Biochemist: What is the target, and where does the binder sit?

Structural biologist: It is RsmD, a 16S rRNA (guanine(966)-N(2))-methyltransferase from unclassified Acetobacteraceae. An 83-residue minibinder is modelled against a helix, a neighbouring strand and nearby loops. All structures and binding effects here are computed, not measured.

Biochemist: The target sequence is: MSLRISGGSFKNLHLNTPPGRETRPTSERARSAIFDMLRFASWGGETLFTGTVLDGFAGTGALGLEALSRGCASAYFFEKNAKALKALTMNIERCKMAEKVRLFASDILRPPIFKKSWGMPLPNLIFLDPPYGKNLIPKSLAALKKAGWLEHPDLLIVGETGEDEIFKNVLSADNLLEERRFGAAMVRFWHPNKS

The starting binder is: MKLKLSEEDFERILKIIQAVFPENEDINGGPIPIDFLMELYKVQNNKKELEKKLKEIEPLMSEKDKKELREILKNFKTSKKSQ

A model of the two together, with the target as the first chain:
């Protein structure tokens, strides 16, 4: 099944995928539903799509590129796998988004300290779609917080885990906005800095 | 006959490159320019061209990273498939 952008200014653009590697991408339909929720749910809104997105486990970049297609001004991508990074780089170039992107060839568990000198603001939207079953979302959040990435006052985080994976310890019930099942995945939306 | 680096060795090169960009303050590095990556991918299986490209940024590397890079570049292997 081909992987493509589901909405926005590059809707239907096909994304390169790493050869010889089976990945579990969020389906085009599930991704479209996630972005509809971000825009239209009572806790969401169009202002999410005026800022900067971080795609923390980028893979092909489908989530971060979808956000750019739907209006986000800029994007940070983290991807350490060489084959995935090649596909991601080619996809960013095909979308003509190189000037709106800062790409890190590194593990999001060891992020650099956030720097304004990179010429892009703190992200207000973060996607964390790691390999299932490795408790990577809590670890990623701890690392990102320590490095100053989670400071945007209106930050919204979208985390995806496997259906059977227990996710806790980094959310209070007051910060969780919604949980939604998409097939074998559980997607959670939260505001870590909610007052 | 083509010579190749393993994926693991190319990943080691990418970590070194990230430590160089954009400036040298953070042990975990900074963002890599997209056009630099595109150029690297064009030459990743050509030892001579890859060395030439990496020499452009070699003066910005630590001595430890320069030494590691020279070791990695010795690992080019002949491709059996004439890919």

Does Y41L, in the binder's second helix, weaken the interaction?

Structural biologist: No, the predicted interaction is essentially unaffected. Tyrosine rests against target K86 and T89. Leucine keeps K86 and trades T89 for A82 and L85, which may compensate. The starting design remains the running best.

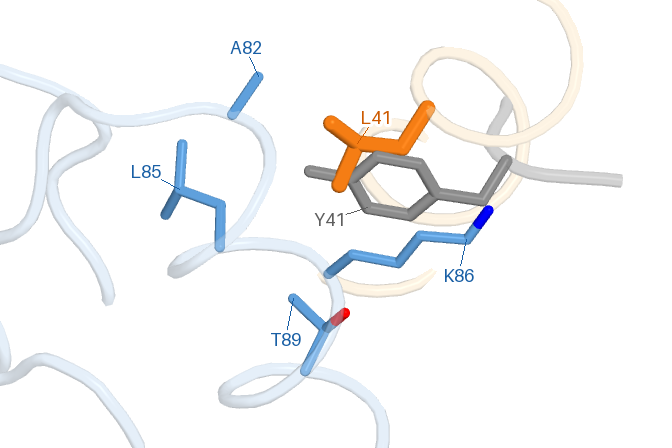
Y41L, with the old side chain gray, the new one orange, and target A82, L85, K86 and T89 blue. Throughout, dashed lines are the polar contacts of just the one model drawn; the discussion ignores those that don't recur across predictions.

Biochemist: What consequence does I34Y, in the same helix, have for binding?

Structural biologist: Predicted binding becomes weaker, so I34 stays. Isoleucine nestles among target I92, A98 and L103. Tyrosine adds hydrogen bonds to T89 and E93, but both it and binder L37 lose touch with target L103. The polar gains apparently cannot repay the lost hydrophobic packing.

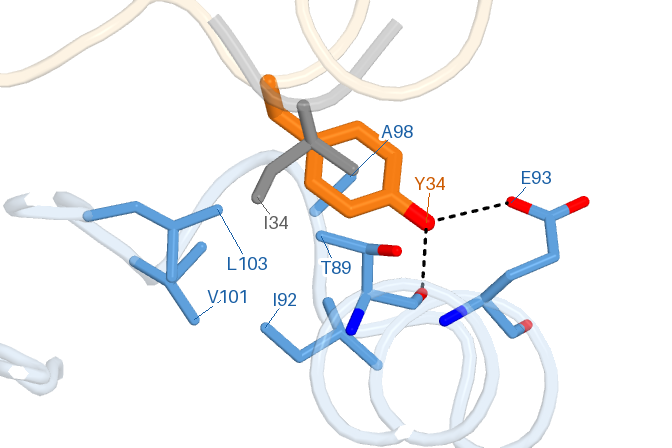
I34Y with target T89, I92, E93, A98 and L103.

Biochemist: Weaker or stronger: the binder with F10L, in its first helix?

Structural biologist: Stronger, by prediction. Phenylalanine only grazes target A82, whereas the smaller leucine settles against it, perhaps seating the helix better. Binder E11 also gains contact with target N81, and binder Q44 hydrogen-bonds to target K86. This becomes the running best.

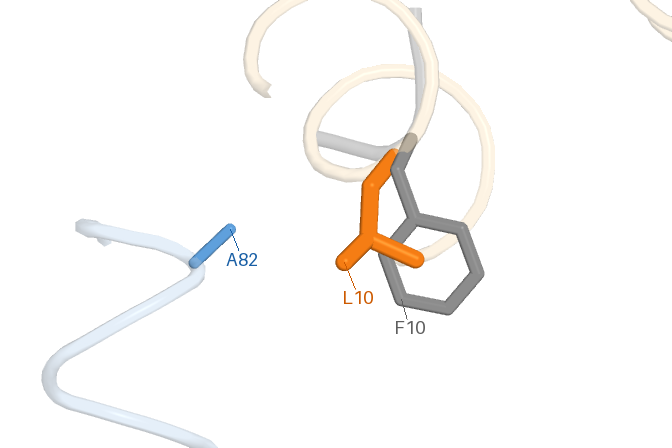
F10L with target A82.

Biochemist: Does N45D make this binder stickier?

Structural biologist: No, it is modelled as about equally sticky. Neither residue at this loop position engages the target steadily, so the added charge has no evident partner. N45 stays.

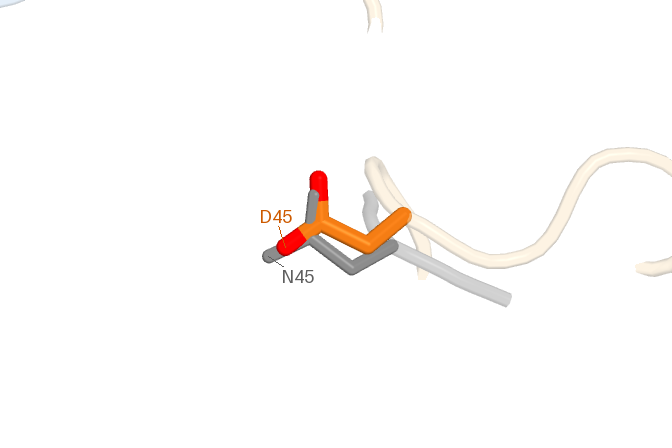
N45D, with no target residue near enough to draw.

Biochemist: Evaluate P22S, in the first helix: better binder, worse binder, or equivalent?

Structural biologist: A better binder in the predictions, and the replacement is carried forward. In the running best, proline has no lasting target contact; serine just brushes target K115. Binder G29 gains a backbone hydrogen bond to target W118, while binder Q18 and D26 lose hydrogen bonds to target S106 and I113, respectively. Removing the rigid proline may let the following loop resettle.

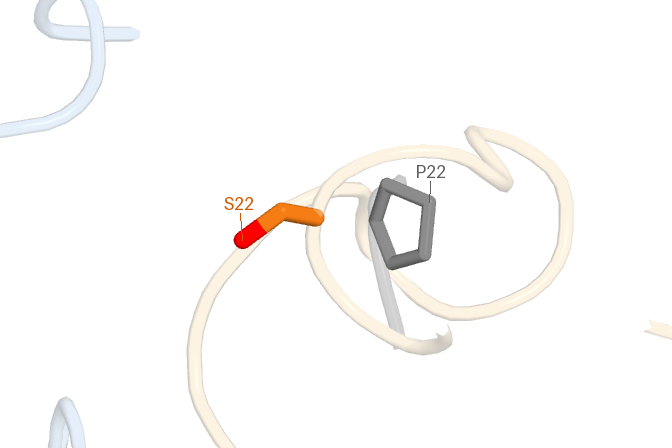
P22S, with no target residue within drawing range.

Biochemist: Does Q18Y, also in the first helix, weaken the interaction?

Structural biologist: Yes, it greatly weakens the predicted interaction, and Q18 stays. Glutamine lies against target F104 and A105 and hydrogen-bonds to the A105 backbone. Tyrosine keeps the packing and reaches S106, but drops that bond. Hydrogen bonds from binder E11 to target N81 and binder G29 to target W118 also disappear, suggesting that the bulky ring disturbs the wider interface.

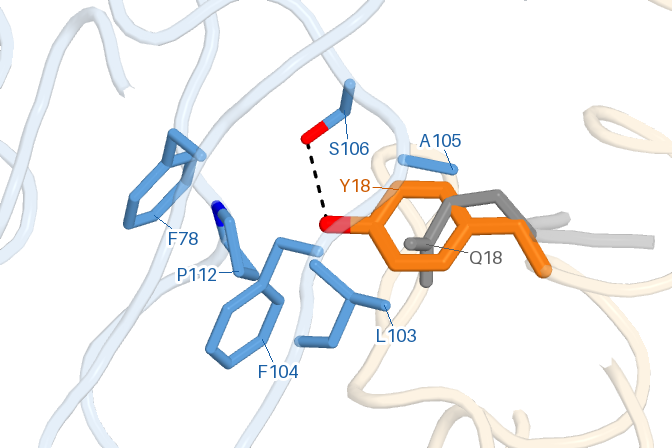
Q18Y with target F104, A105, S106 and their neighbours.

Biochemist: What consequence does N28W, in the loop between the helices, have?

Structural biologist: Essentially none for computed binding. Asparagine and tryptophan both merely skim target W118, so the large ring finds little to cover. A salt bridge appears between binder E7 and target R21 without clear benefit. N28 stays.

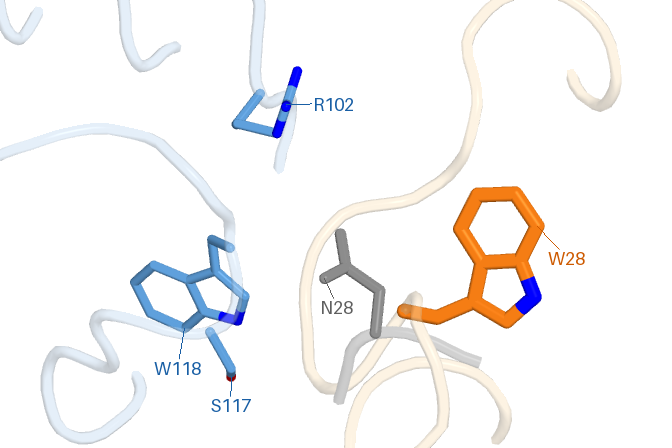
N28W with target R102, S117 and W118.

Biochemist: Weaker or stronger: Y41L, now alongside F10L/P22S?

Structural biologist: Far weaker, by prediction, so Y41 stays. Leucine again keeps target K86 and loses T89, but this time gains neither A82 nor L85. Binder E11 also loses its hydrogen bonds to target N81 and the A82 backbone. The missing compensation may explain why a replacement tolerated in one background is costly in another.

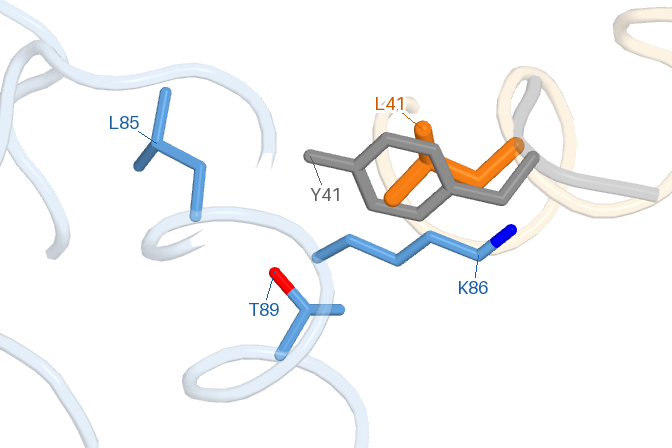
Y41L with target L85, K86 and T89.

Biochemist: Does N28Y make the binder stickier?

Structural biologist: No, it is predicted to be less sticky and is set aside. The faint contact with target W118 vanishes, although binder E25 now meets target K115. These small changes do not readily explain the decline, and bulk alone is an unlikely cause, since tryptophan is tolerated.

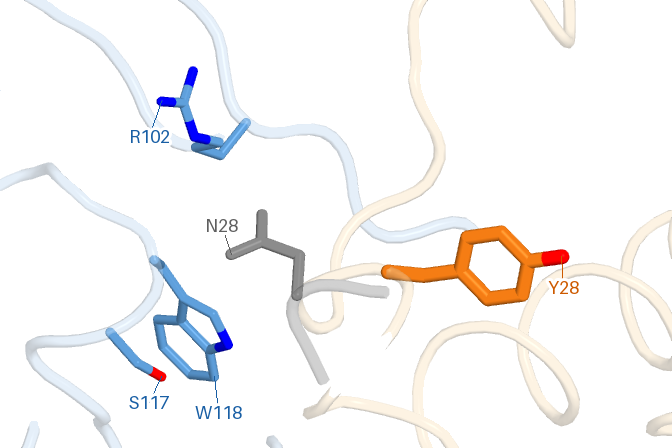
N28Y with target R102, S117 and W118.

Biochemist: Evaluate L10W: better, worse, or equivalent?

Structural biologist: A worse binder, as modelled, so L10 stays. Leucine sits against target A82, which tryptophan hardly touches. Binder E7 loses its salt bridge to target K83, and binder E11 its hold on target N81. Taken with the phenylalanine result, this suggests that aromatic rings fit here less well than leucine.

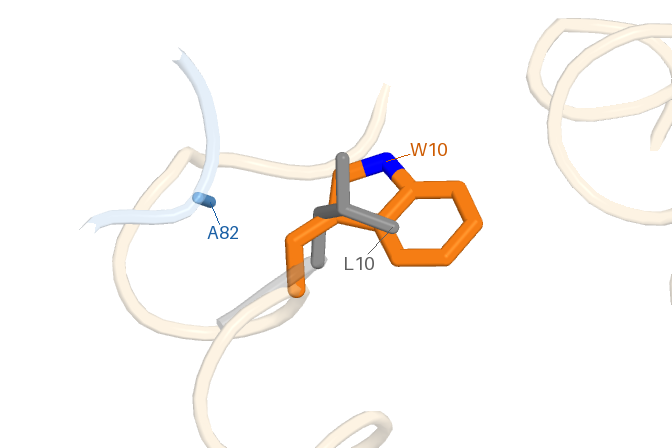
L10W with target A82.

Biochemist: Does P31A, in the connecting loop, weaken the interaction?

Structural biologist: No, the predicted interaction tightens, and P31A joins the running best. Proline contacts target R102, F104 and W118; alanine lies along R102, L103 and F104. Binder E25 picks up target K115 and W118, though binder L14 leaves target L85. A smaller, less constrained residue may help the loop follow the target strand.

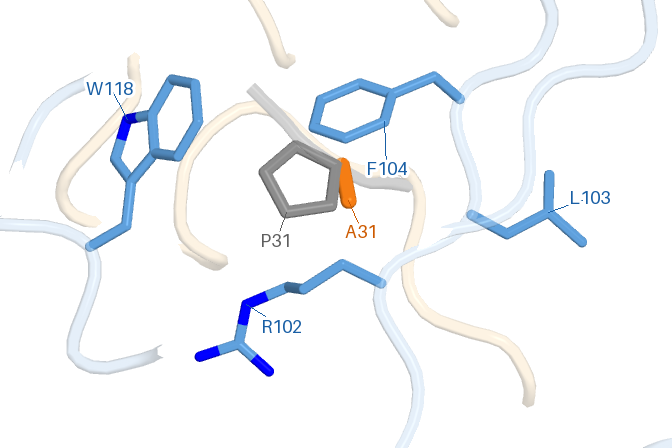
P31A with target R102, L103, F104 and W118.

Biochemist: What consequence does Y41V have for binding?

Structural biologist: Computed binding becomes much weaker, and Y41 stays. Valine retains target K86 but not T89, and binder Q44 loses its hydrogen bond to K86. Valine is probably too short to span this stretch of target helix as tyrosine does.

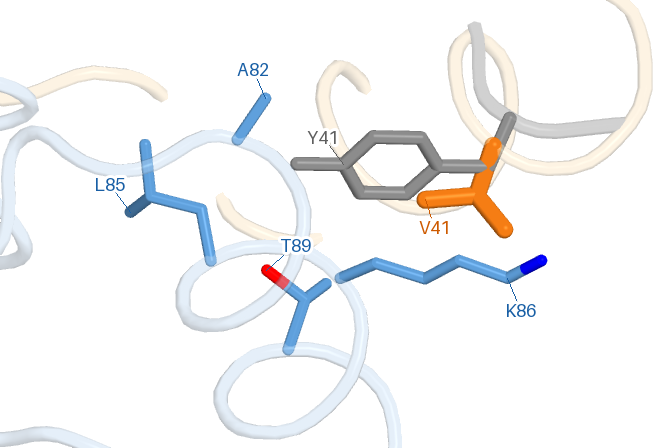
Y41V with target A82, L85, K86 and T89.

Biochemist: Weaker or stronger: the binder with Q18M?

Structural biologist: Neither, by prediction, so Q18 stays. Methionine still touches target A105, but exchanges the backbone hydrogen bond and the F104 contact for packing against K80, A82 and L85. Binder E7 also loses target K83, and binder L10 loses target A82. The flexible chain's new packing may offset these losses. Losing the A105 bond is therefore unlikely to explain tyrosine's result by itself.

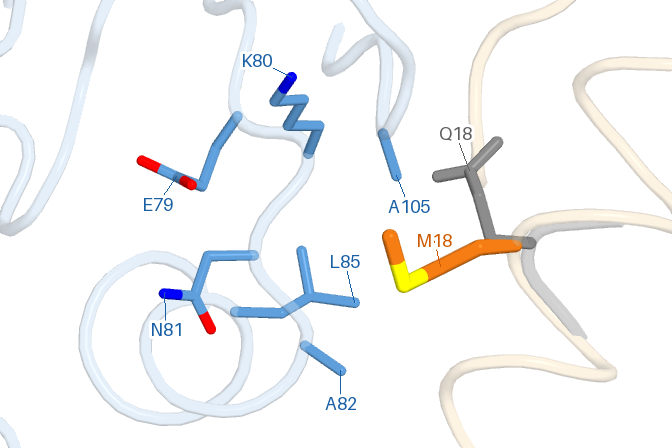
Q18M, with the old binder laid onto the new pose, beside target K80, A82, L85 and A105.

Biochemist: Does N45D make the binder stickier now that it carries F10L/P22S/P31A?

Structural biologist: No, it is again expected to be about equally sticky. As in the earlier trial, neither side chain makes a lasting target contact, and N45 stays.

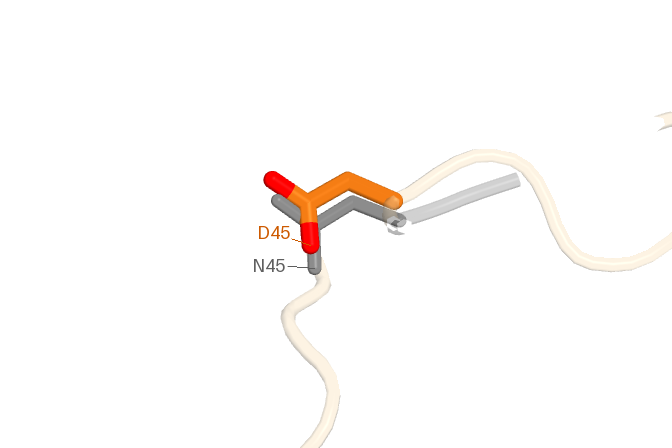
N45D, with no target residue close enough to show.

Biochemist: Evaluate F21Y, in the first helix: better, worse, or equivalent?

Structural biologist: Equivalent in predicted binding. Neither ring contacts the target consistently, so the extra hydroxyl seems to offer the interface nothing. F21 stays.

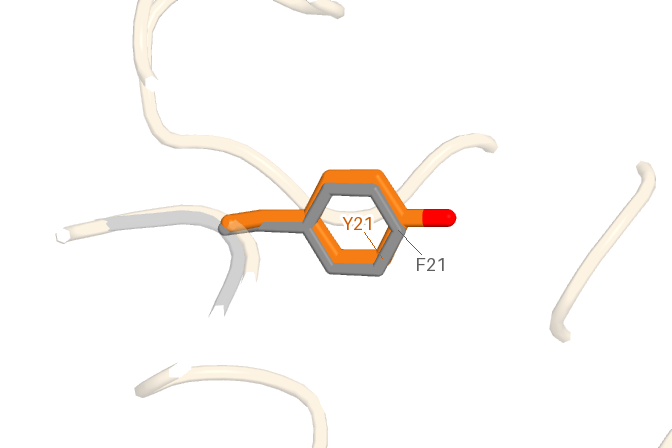
F21Y, with no target residue near enough to include.

Biochemist: Which design is best overall?

Structural biologist: The one carrying F10L/P22S/P31A. It is predicted to bind far better than the start, and its interface is modelled with confidence.

Its sequence is: MKLKLSEEDLERILKIIQAVFSENEDINGGAIPIDFLMELYKVQNNKKELEKKLKEIEPLMSEKDKKELREILKNFKTSKKSQ

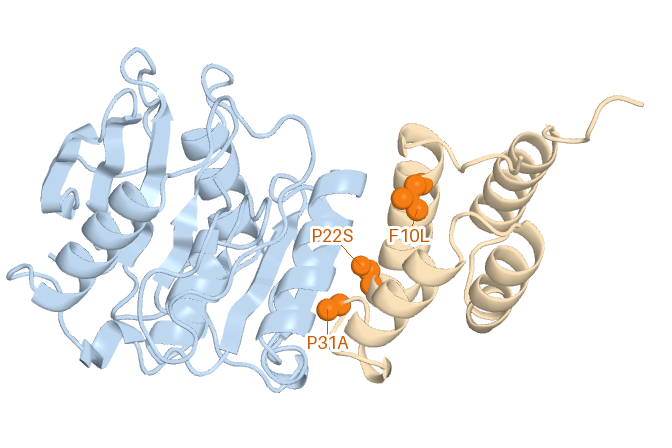
The whole final complex, with the target pale blue, the binder pale orange, and the F10L/P22S/P31A side chains as orange spheres.

Biochemist: What does this target want from a binder?

Structural biologist: Along the target helix, the predictions favor well-fitted packing: leucine at binder position 10 against target A82, tyrosine at 41 across K86 and T89, and isoleucine at 34 in the hydrophobic patch of I92, A98 and L103. Polar links from binder E7, E11 and Q44 to target K83, N81 and K86, respectively, accompany that packing, though no trial tests them directly.

Along the target strand, binder I32 pairs backbone to backbone with target L103, and the predictions favor a small alanine beside it at 31. Binder position 18 accepts glutamine, which hydrogen-bonds to the target A105 backbone, or flexible methionine. Serine is preferred to proline at 22, possibly because it frees the loop.

The predictions argue against aromatic rings at binder position 10, tyrosine at 18, 28 or 34, and shorter side chains at 41 that hold only target K86. They show no gain from the modest replacements at 21 and 45, which make no steady contact with the target.